User: What surface does this nanobody cover on its target, a DUF4189 domain-containing protein from Mesorhizobium?

Target sequence: MLCGVNNGFAENLSGKVGDKRYPVQFPMGEKDQCAKTYKQYIAVNNHAAYAQTAIAFPVEAFFCAGAVGSTKVEAEKEALKRCRSLFKRYKMTVAKNCQIYASK

Starting nanobody: QVQLQESGGGLVQAGGSLRLSCAASGRTSDILAIGWYRQAPGKERELVATIFSGGGTKYADSVRGRFTIARDNAKNTVYLQMNSLNPEDTAVYYCNADLGPLVLSGDEQYWGQGTQVTVSS

This is the structural model for those sequences.
Amino acid sequence: MLCGVNNGFAENLSGKVGDKRYPVQFPMGEKDQCAKTYKQYIAVNNHAAYAQTAIAFPVEAFFCAGAVGSTKVEAEKEALKRCRSLFKRYKMTVAKNCQIYASK
Amino acid sequence: QVQLQESGGGLVQAGGSLRLSCAASGRTSDILAIGWYRQAPGKERELVATIFSGGGTKYADSVRGRFTIARDNAKNTVYLQMNSLNPEDTAVYYCNADLGPLVLSGDEQYWGQGTQVTVSS
Repeated sequence: MLCGVNNGFAENLSGKVGDKRYPVQFPMGEKDQCAKTYKQYIAVNNHAAYAQTAIAFPVEAFFCAGAVGSTKVEAEKEALKRCRSLFKRYKMTVAKNCQIYASK
Repeated sequence: QVQLQESGGGLVQAGGSLRLSCAASGRTSDILAIGWYRQAPGKERELVATIFSGGGTKYADSVRGRFTIARDNAKNTVYLQMNSLNPEDTAVYYCNADLGPLVLSGDEQYWGQGTQVTVSS
């Protein structure tokens, strides 16, 4: 009845950094809420993505978001959408680019 | 779950001051933003002020320079200092905790029950 665990089984993504495109840093270091979001991204066993804004000073707002998806690309689209929606939610007019920092 | 308890509302004369408090309990470590909205009779609820987990703040234009939001992390409490109050500030003020979009759970927000602020002329 076993699926015959073989070298071709789906990759376990839990704990994987994935494609890290930029160094992941947080204004408040490990205490930052976004550090928790990034740890959740690392932990999930799903295609996933992590988006954030660049660190800028003075910090008006630093936004991030994670997402899972049926594919890496779908997770990336959703993570960007979520990150960008925070600017709309809080009526922020200063352009800060949400970008994918990691995806798997 | 996050529970929010507002206090500090009441009646005040124009030009006066009030300080609202919002005490948060539960999953407080997951809060991305916590702040205040208000709703006056016949109007839609509007953002007044919010403080983000990273320390940044956002104010509505109508209150900038008069209201100050601050967070006491040790008490999981957010304060809204309201100075130079005028009758247009009369509204029910609601505390909001925004956990933001987490990887697994998506968007979550929690609201307090509201506290009345009335500014008499």

Advisor: It covers two helical stretches of the target, Gln33 to Tyr41 and Arg82 to Tyr90, plus neighbouring loops and a strand running through Val68. Numbering is sequential along each chain, not an antibody scheme. All structures and changes in binding here are computed, not measured. Each trial makes swaps in the parent, the best nanobody so far.

User: What does the first trial, Phe52Tyr/Ser53Phe/Asp107Phe, do?

Advisor: It ranks far worse. The parent's Phe52 nestles against target Ala61, Phe63, Tyr90 and Met92, and its Asp107 pairs with target Arg89. The variant has no reliable modelled placement, but phenylalanine cannot make that salt bridge.

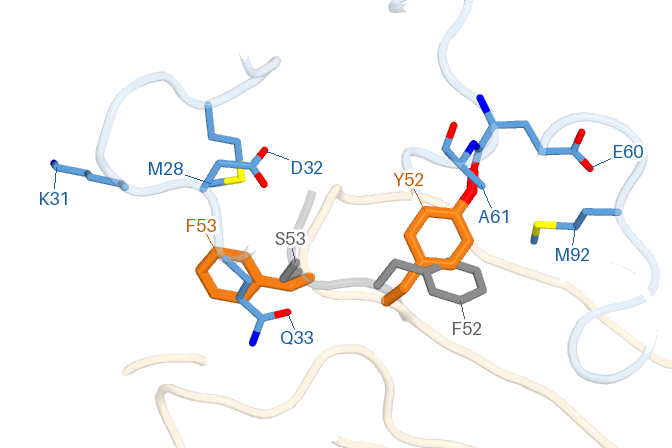
Phe52Tyr/Ser53Phe near target Met28, Gln33, Ala61 and Met92, with old side chains gray, new ones orange and target residues blue. Dashes in these pictures mark polar contacts in a single prediction; a bond that most other predictions lack is treated as absent in the text.

User: And Phe52Trp/Lys58Tyr?

Advisor: Predicted affinity is much lower, again without a trustworthy pose. Tryptophan may crowd Phe52's site, and tyrosine may not reproduce Lys58's hydrogen bond to the backbone of target Lys91.

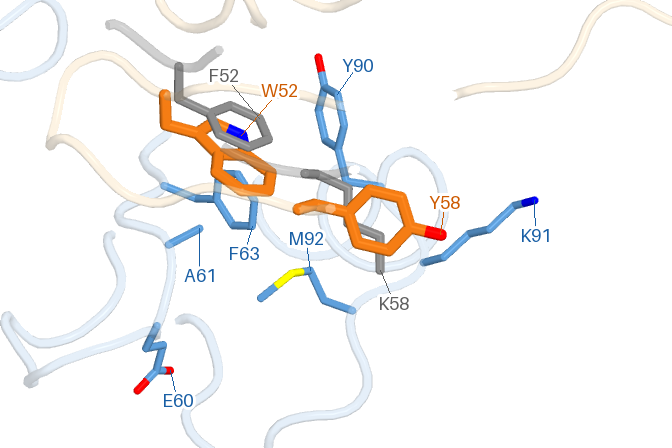
Phe52Trp/Lys58Tyr beside target Phe63, Tyr90, Lys91 and Met92.

User: What about Ser53Tyr/Leu104Tyr/Ser105Gly?

Advisor: This is predicted to bind better and becomes the parent. Where serine hardly reaches the target, Tyr53 lies against target Met28 and Asp32 and hydrogen-bonds to the Lys31 backbone. Tyr104 keeps leucine's contacts with target Val44 and Val68, Gly105 grazes target Arg82, and the nanobody's Val103 gains a backbone hydrogen bond with target Val68. No single swap can take the credit.

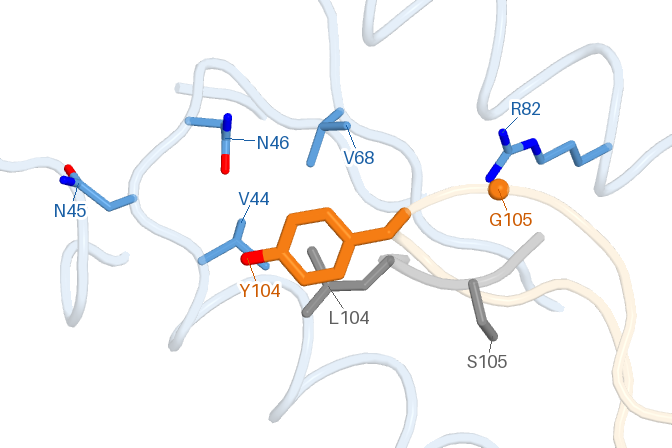
Leu104Tyr/Ser105Gly near target Val44, Val68 and Arg82.

User: How does Ser29Glu/Lys58Leu fare?

Advisor: It is expected to hurt badly. Leu58 rests on target Tyr90 and Met92 but cannot hydrogen-bond to the Lys91 backbone, and the nanobody's Ala33 loses target Tyr90. Glu29, like serine, only brushes the target.

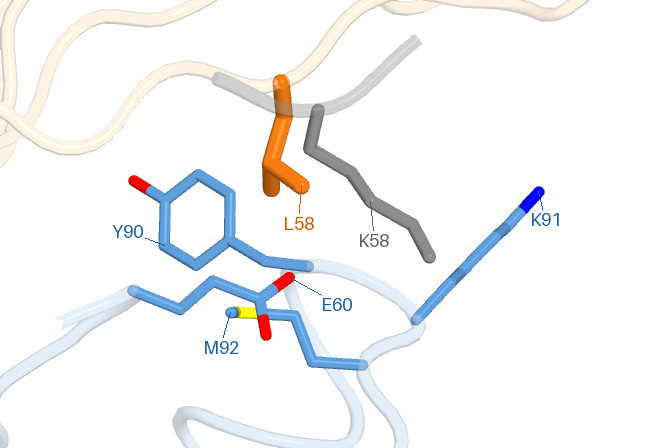
Lys58Leu beside target Tyr90, Lys91 and Met92.

User: And Lys58Arg/Tyr104Asn/Asp107Ser?

Advisor: The trio ranks much worse. Arg58 preserves lysine's hydrogen bond, so the likelier costs lie in CDR3: Asn104 gives up the two target valines, and Ser107 gives up the salt bridge to target Arg89.

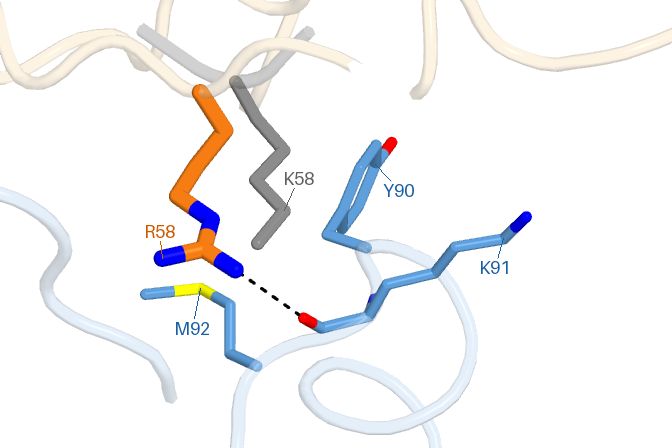
Lys58Arg beside target Tyr90, Lys91 and Met92.

User: What happens with Tyr53Arg/Gly56Ser/Gly105Pro?

Advisor: It is predicted to be very harmful. Arg53 forms a salt bridge with target Asp32 and Ser56 meets target Glu60, but tyrosine's packing on target Met28 disappears and the nanobody's Phe52 loses target Ala61 and Phe63. Pro105 still only skims target Arg82. The new charge pair may be poor compensation for the lost packing.

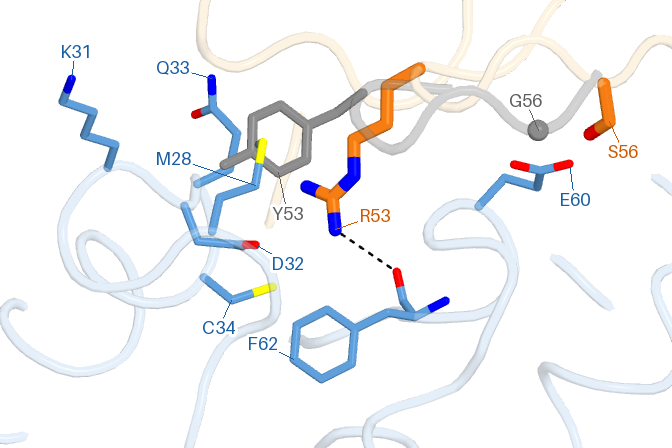
Tyr53Arg/Gly56Ser near target Met28, Asp32, Glu60 and Phe62.

User: How about Thr28Ile/Lys58Leu/Leu102Gly?

Advisor: Predicted affinity is lower. Nanobody position 28 makes no lasting contact either way, and Gly102 retains the backbone hydrogen bond to target Arg82. Leu58 again forfeits the bond to target Lys91, making it the likeliest cause.

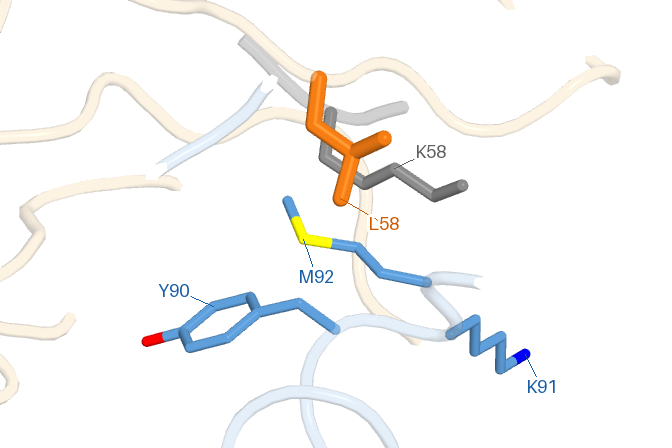
Lys58Leu near target Tyr90, Lys91 and Met92.

User: What does Thr50Ile/Asn96Met/Gly105Asp give?

Advisor: It ranks far worse and cannot be placed with confidence. The parent's Thr50 rests on target Tyr90 and its Asn96 lies just beside that ring, so bulkier side chains might crowd it.

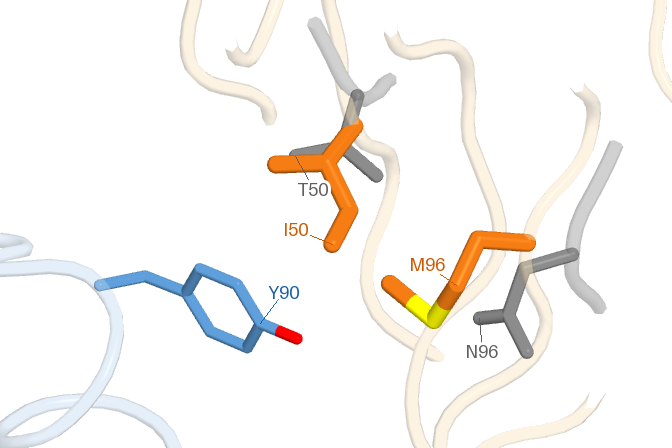
Thr50Ile/Asn96Met around target Tyr90.

User: And Tyr53Phe/Lys58Arg/Pro101Thr?

Advisor: This is predicted to bind much worse. Without the hydroxyl, Phe53 keeps target Met28 but loses Asp32 and the bond to Lys31. Arg58 keeps its hydrogen bond. Thr101 trades proline's packing on target Ala65, Arg82 and Leu86 for a backbone bond to Thr37, while the nanobody's Val103 loses its bond with target Val68. Several of these losses could contribute.

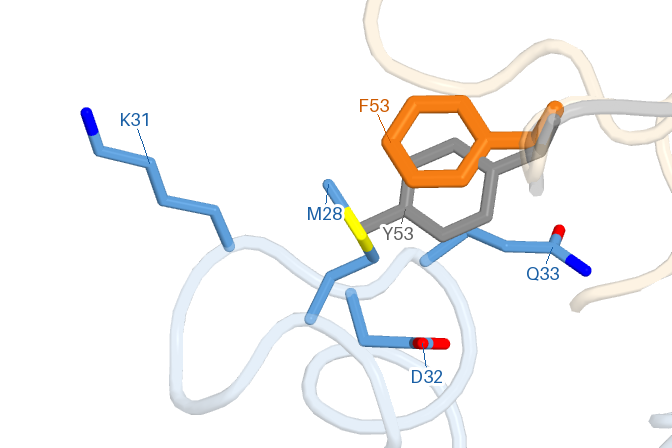
Tyr53Phe near target Met28, Lys31 and Asp32.

User: What of Pro101Leu/Val103Thr/Tyr104Arg?

Advisor: A large drop in affinity is predicted, with no dependable pose. The parent's Val103 sits among target Gln40, Val44, Gly66 and Ala67, next to Tyr104. Polar replacements probably suit this largely nonpolar patch poorly.

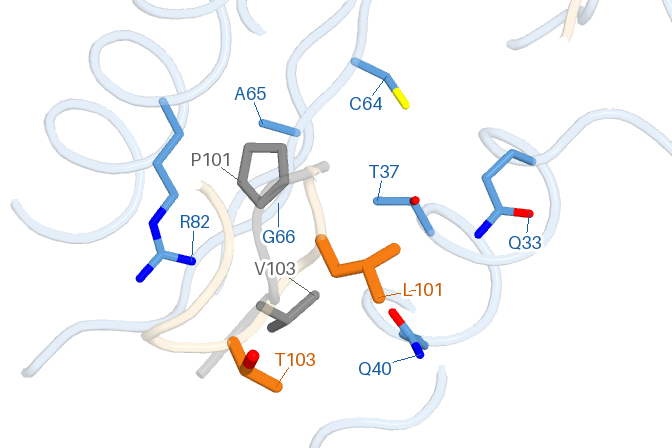
Val103Thr/Pro101Leu near target Thr37, Gln40, Gly66 and Arg82.

User: How does Asp98Thr/Tyr104Ile do?

Advisor: It ranks far worse, and its placement is uncertain. The parent's Asp98 both pairs with target Arg89 and hydrogen-bonds to Tyr90. Neutral threonine cannot supply that charge, though replacing Tyr104 on the target valines may also matter.

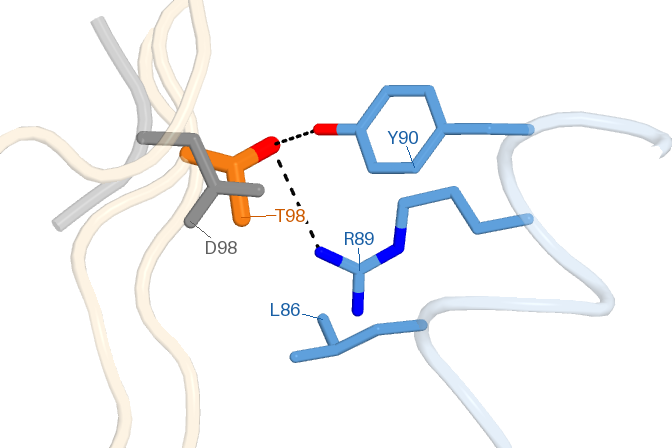
Asp98Thr beside target Leu86, Arg89 and Tyr90.

User: And Ser29Gln/Gly54Asn/Leu102Gly?

Advisor: These swaps are expected to help, and they carry forward. Asn54 reaches target Pro27, Ala61 and Phe62, where glycine has no stable contact, and the neighbouring Tyr53 also gains target Pro27. Gln29 only grazes target Gln33, and Gly102 keeps its backbone bond to target Arg82. The wider CDR2 footprint plausibly outweighs the losses, which include nanobody Leu32's packing on target Phe63 and Leu86.

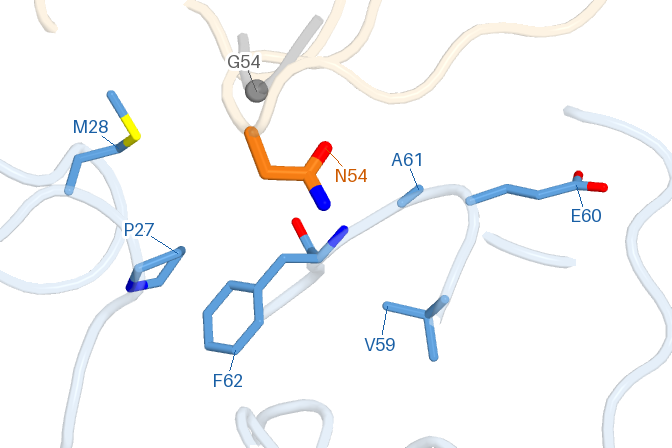
Gly54Asn near target Pro27, Ala61 and Phe62.

User: What comes of Leu32Phe/Asp107Glu?

Advisor: The pair is predicted to be very harmful. The nanobody's Phe32 packs on target Phe63 and Leu86 instead of Gln33, and Glu107 keeps the salt bridge to target Arg89. Tyr53 loses target Pro27 and Cys34, but the contacts do not readily explain so large a fall.

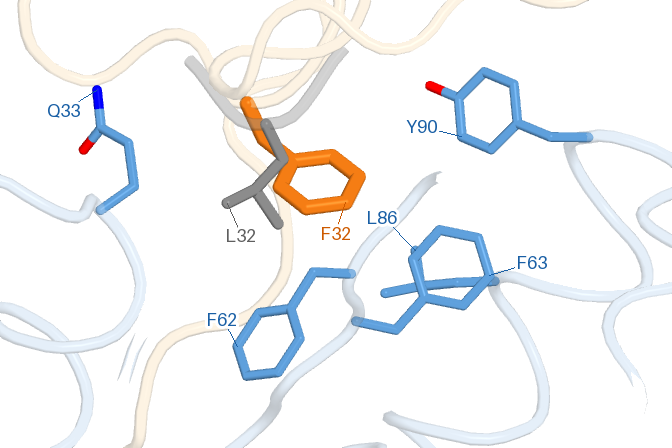
Leu32Phe near target Gln33, Phe63 and Leu86.

User: And Gln29Asp/Phe52Leu/Asn96Ser?

Advisor: It ranks much worse. Leu52 holds target Ala61, Phe63 and Met92 but misses Tyr90, and Ser96 loses asparagine's faint touch on the same ring. Asp29 gains a backbone bond to target Gln33. Thinner packing around target Tyr90 is a plausible cost.

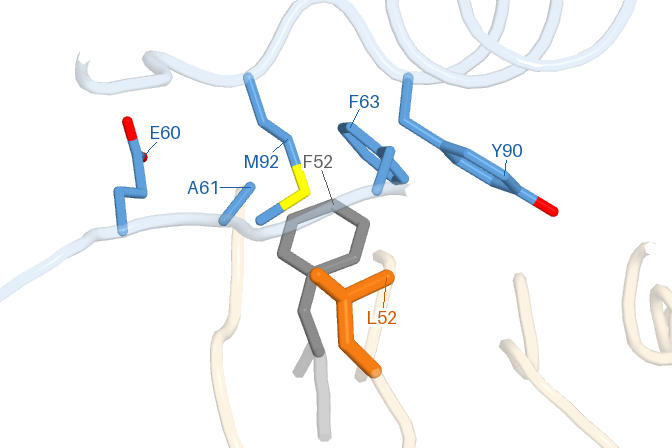
Phe52Leu beside target Ala61, Phe63, Tyr90 and Met92.

User: How does Gly56Ala/Pro101Thr turn out?

Advisor: Predicted affinity is higher, so this becomes the parent. Ala56 adds a methyl group against target Glu60 and Ala61, where glycine scarcely reaches. Thr101 packs on target Arg82 as proline does. The alanine may fill a small gap, though neither swap is tested alone.

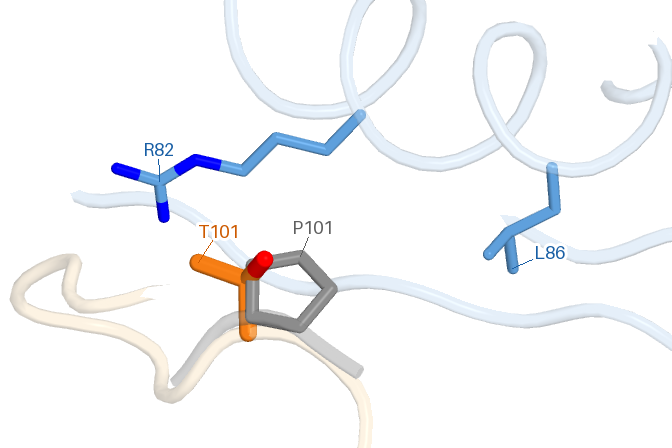
Pro101Thr beside target Arg82 and Leu86.

User: What about Tyr53Trp/Tyr104Asp/Gly105Trp?

Advisor: It is predicted to bind far worse. Trp53 keeps much of tyrosine's packing but loses target Gln33, Cys34 and the hydrogen bond to Asp32. Asp104 leaves the target valines, as asparagine does. Trp105's new contacts with target Gln40 and Arg82 apparently do not compensate.

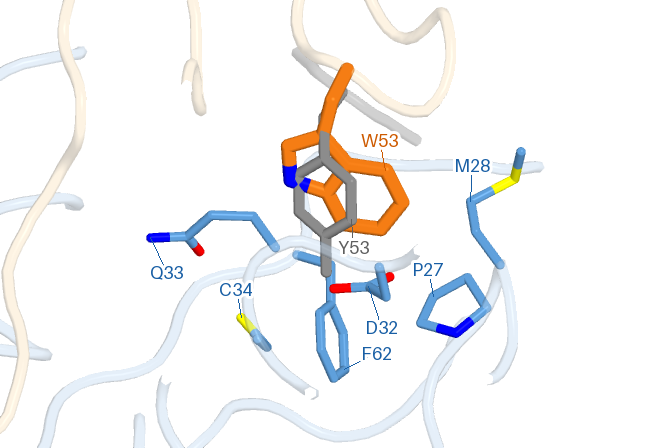
Tyr53Trp near target Pro27, Met28, Asp32 and Phe62.

User: And Phe52Ser/Ala56Asn/Asp107Tyr?

Advisor: This ranks far worse, with no credible pose. Serine removes the ring that meets target Phe63 and Tyr90, asparagine may overfill Ala56's spot, and tyrosine removes a charge partner for target Arg89.

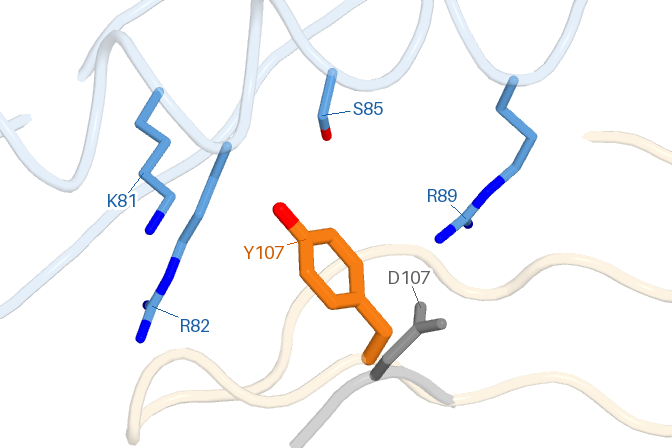
Asp107Tyr laid onto the parent's pose, near target Arg82, Ser85 and Arg89.

User: Which design is best overall?

Advisor: The one carrying Ser29Gln/Ser53Tyr/Gly54Asn/Gly56Ala/Pro101Thr/Leu102Gly/Leu104Tyr/Ser105Gly. It is predicted to bind far better than the start, with a confidently modelled interface.

Final nanobody: QVQLQESGGGLVQAGGSLRLSCAASGRTQDILAIGWYRQAPGKERELVATIFYNGATKYADSVRGRFTIARDNAKNTVYLQMNSLNPEDTAVYYCNADLGTGVYGGDEQYWGQGTQVTVSS

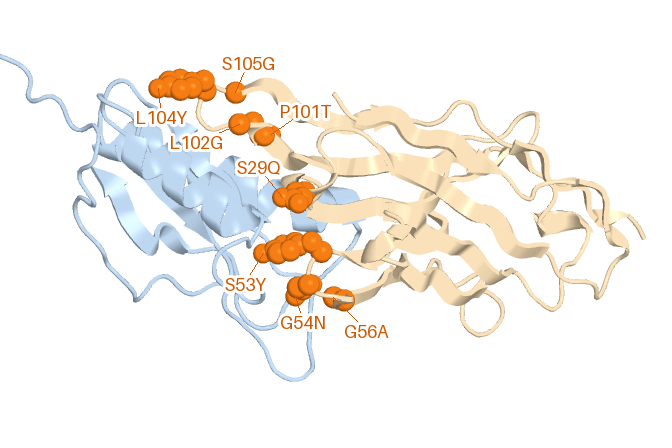
The final complex, with the target pale blue, the nanobody pale orange and side chains that differ from the start as orange spheres.

User: What does this target want from a binder?

Advisor: In CDR2, the predictions favor Phe52 against target Ala61, Phe63 and Tyr90, and Tyr53, whose ring covers the target loop around Met28 while its hydroxyl can hydrogen-bond. Asn54 and a small Ala56 extend that footprint, and Lys58 bonds to the backbone of target Lys91.

In CDR3, they favor acidic Asp98 and Asp107 facing target Arg89, Val103 along the target strand and Tyr104 over target Val44 and Val68. Nanobody position 102 bonds through its backbone, so glycine suffices.

They disfavor removing those acids, replacing Phe52 or Tyr53, putting leucine at 58, crowding target Tyr90, or placing small polar or charged side chains at 103 and 104. Because swaps always come in groups, each preference is an inference.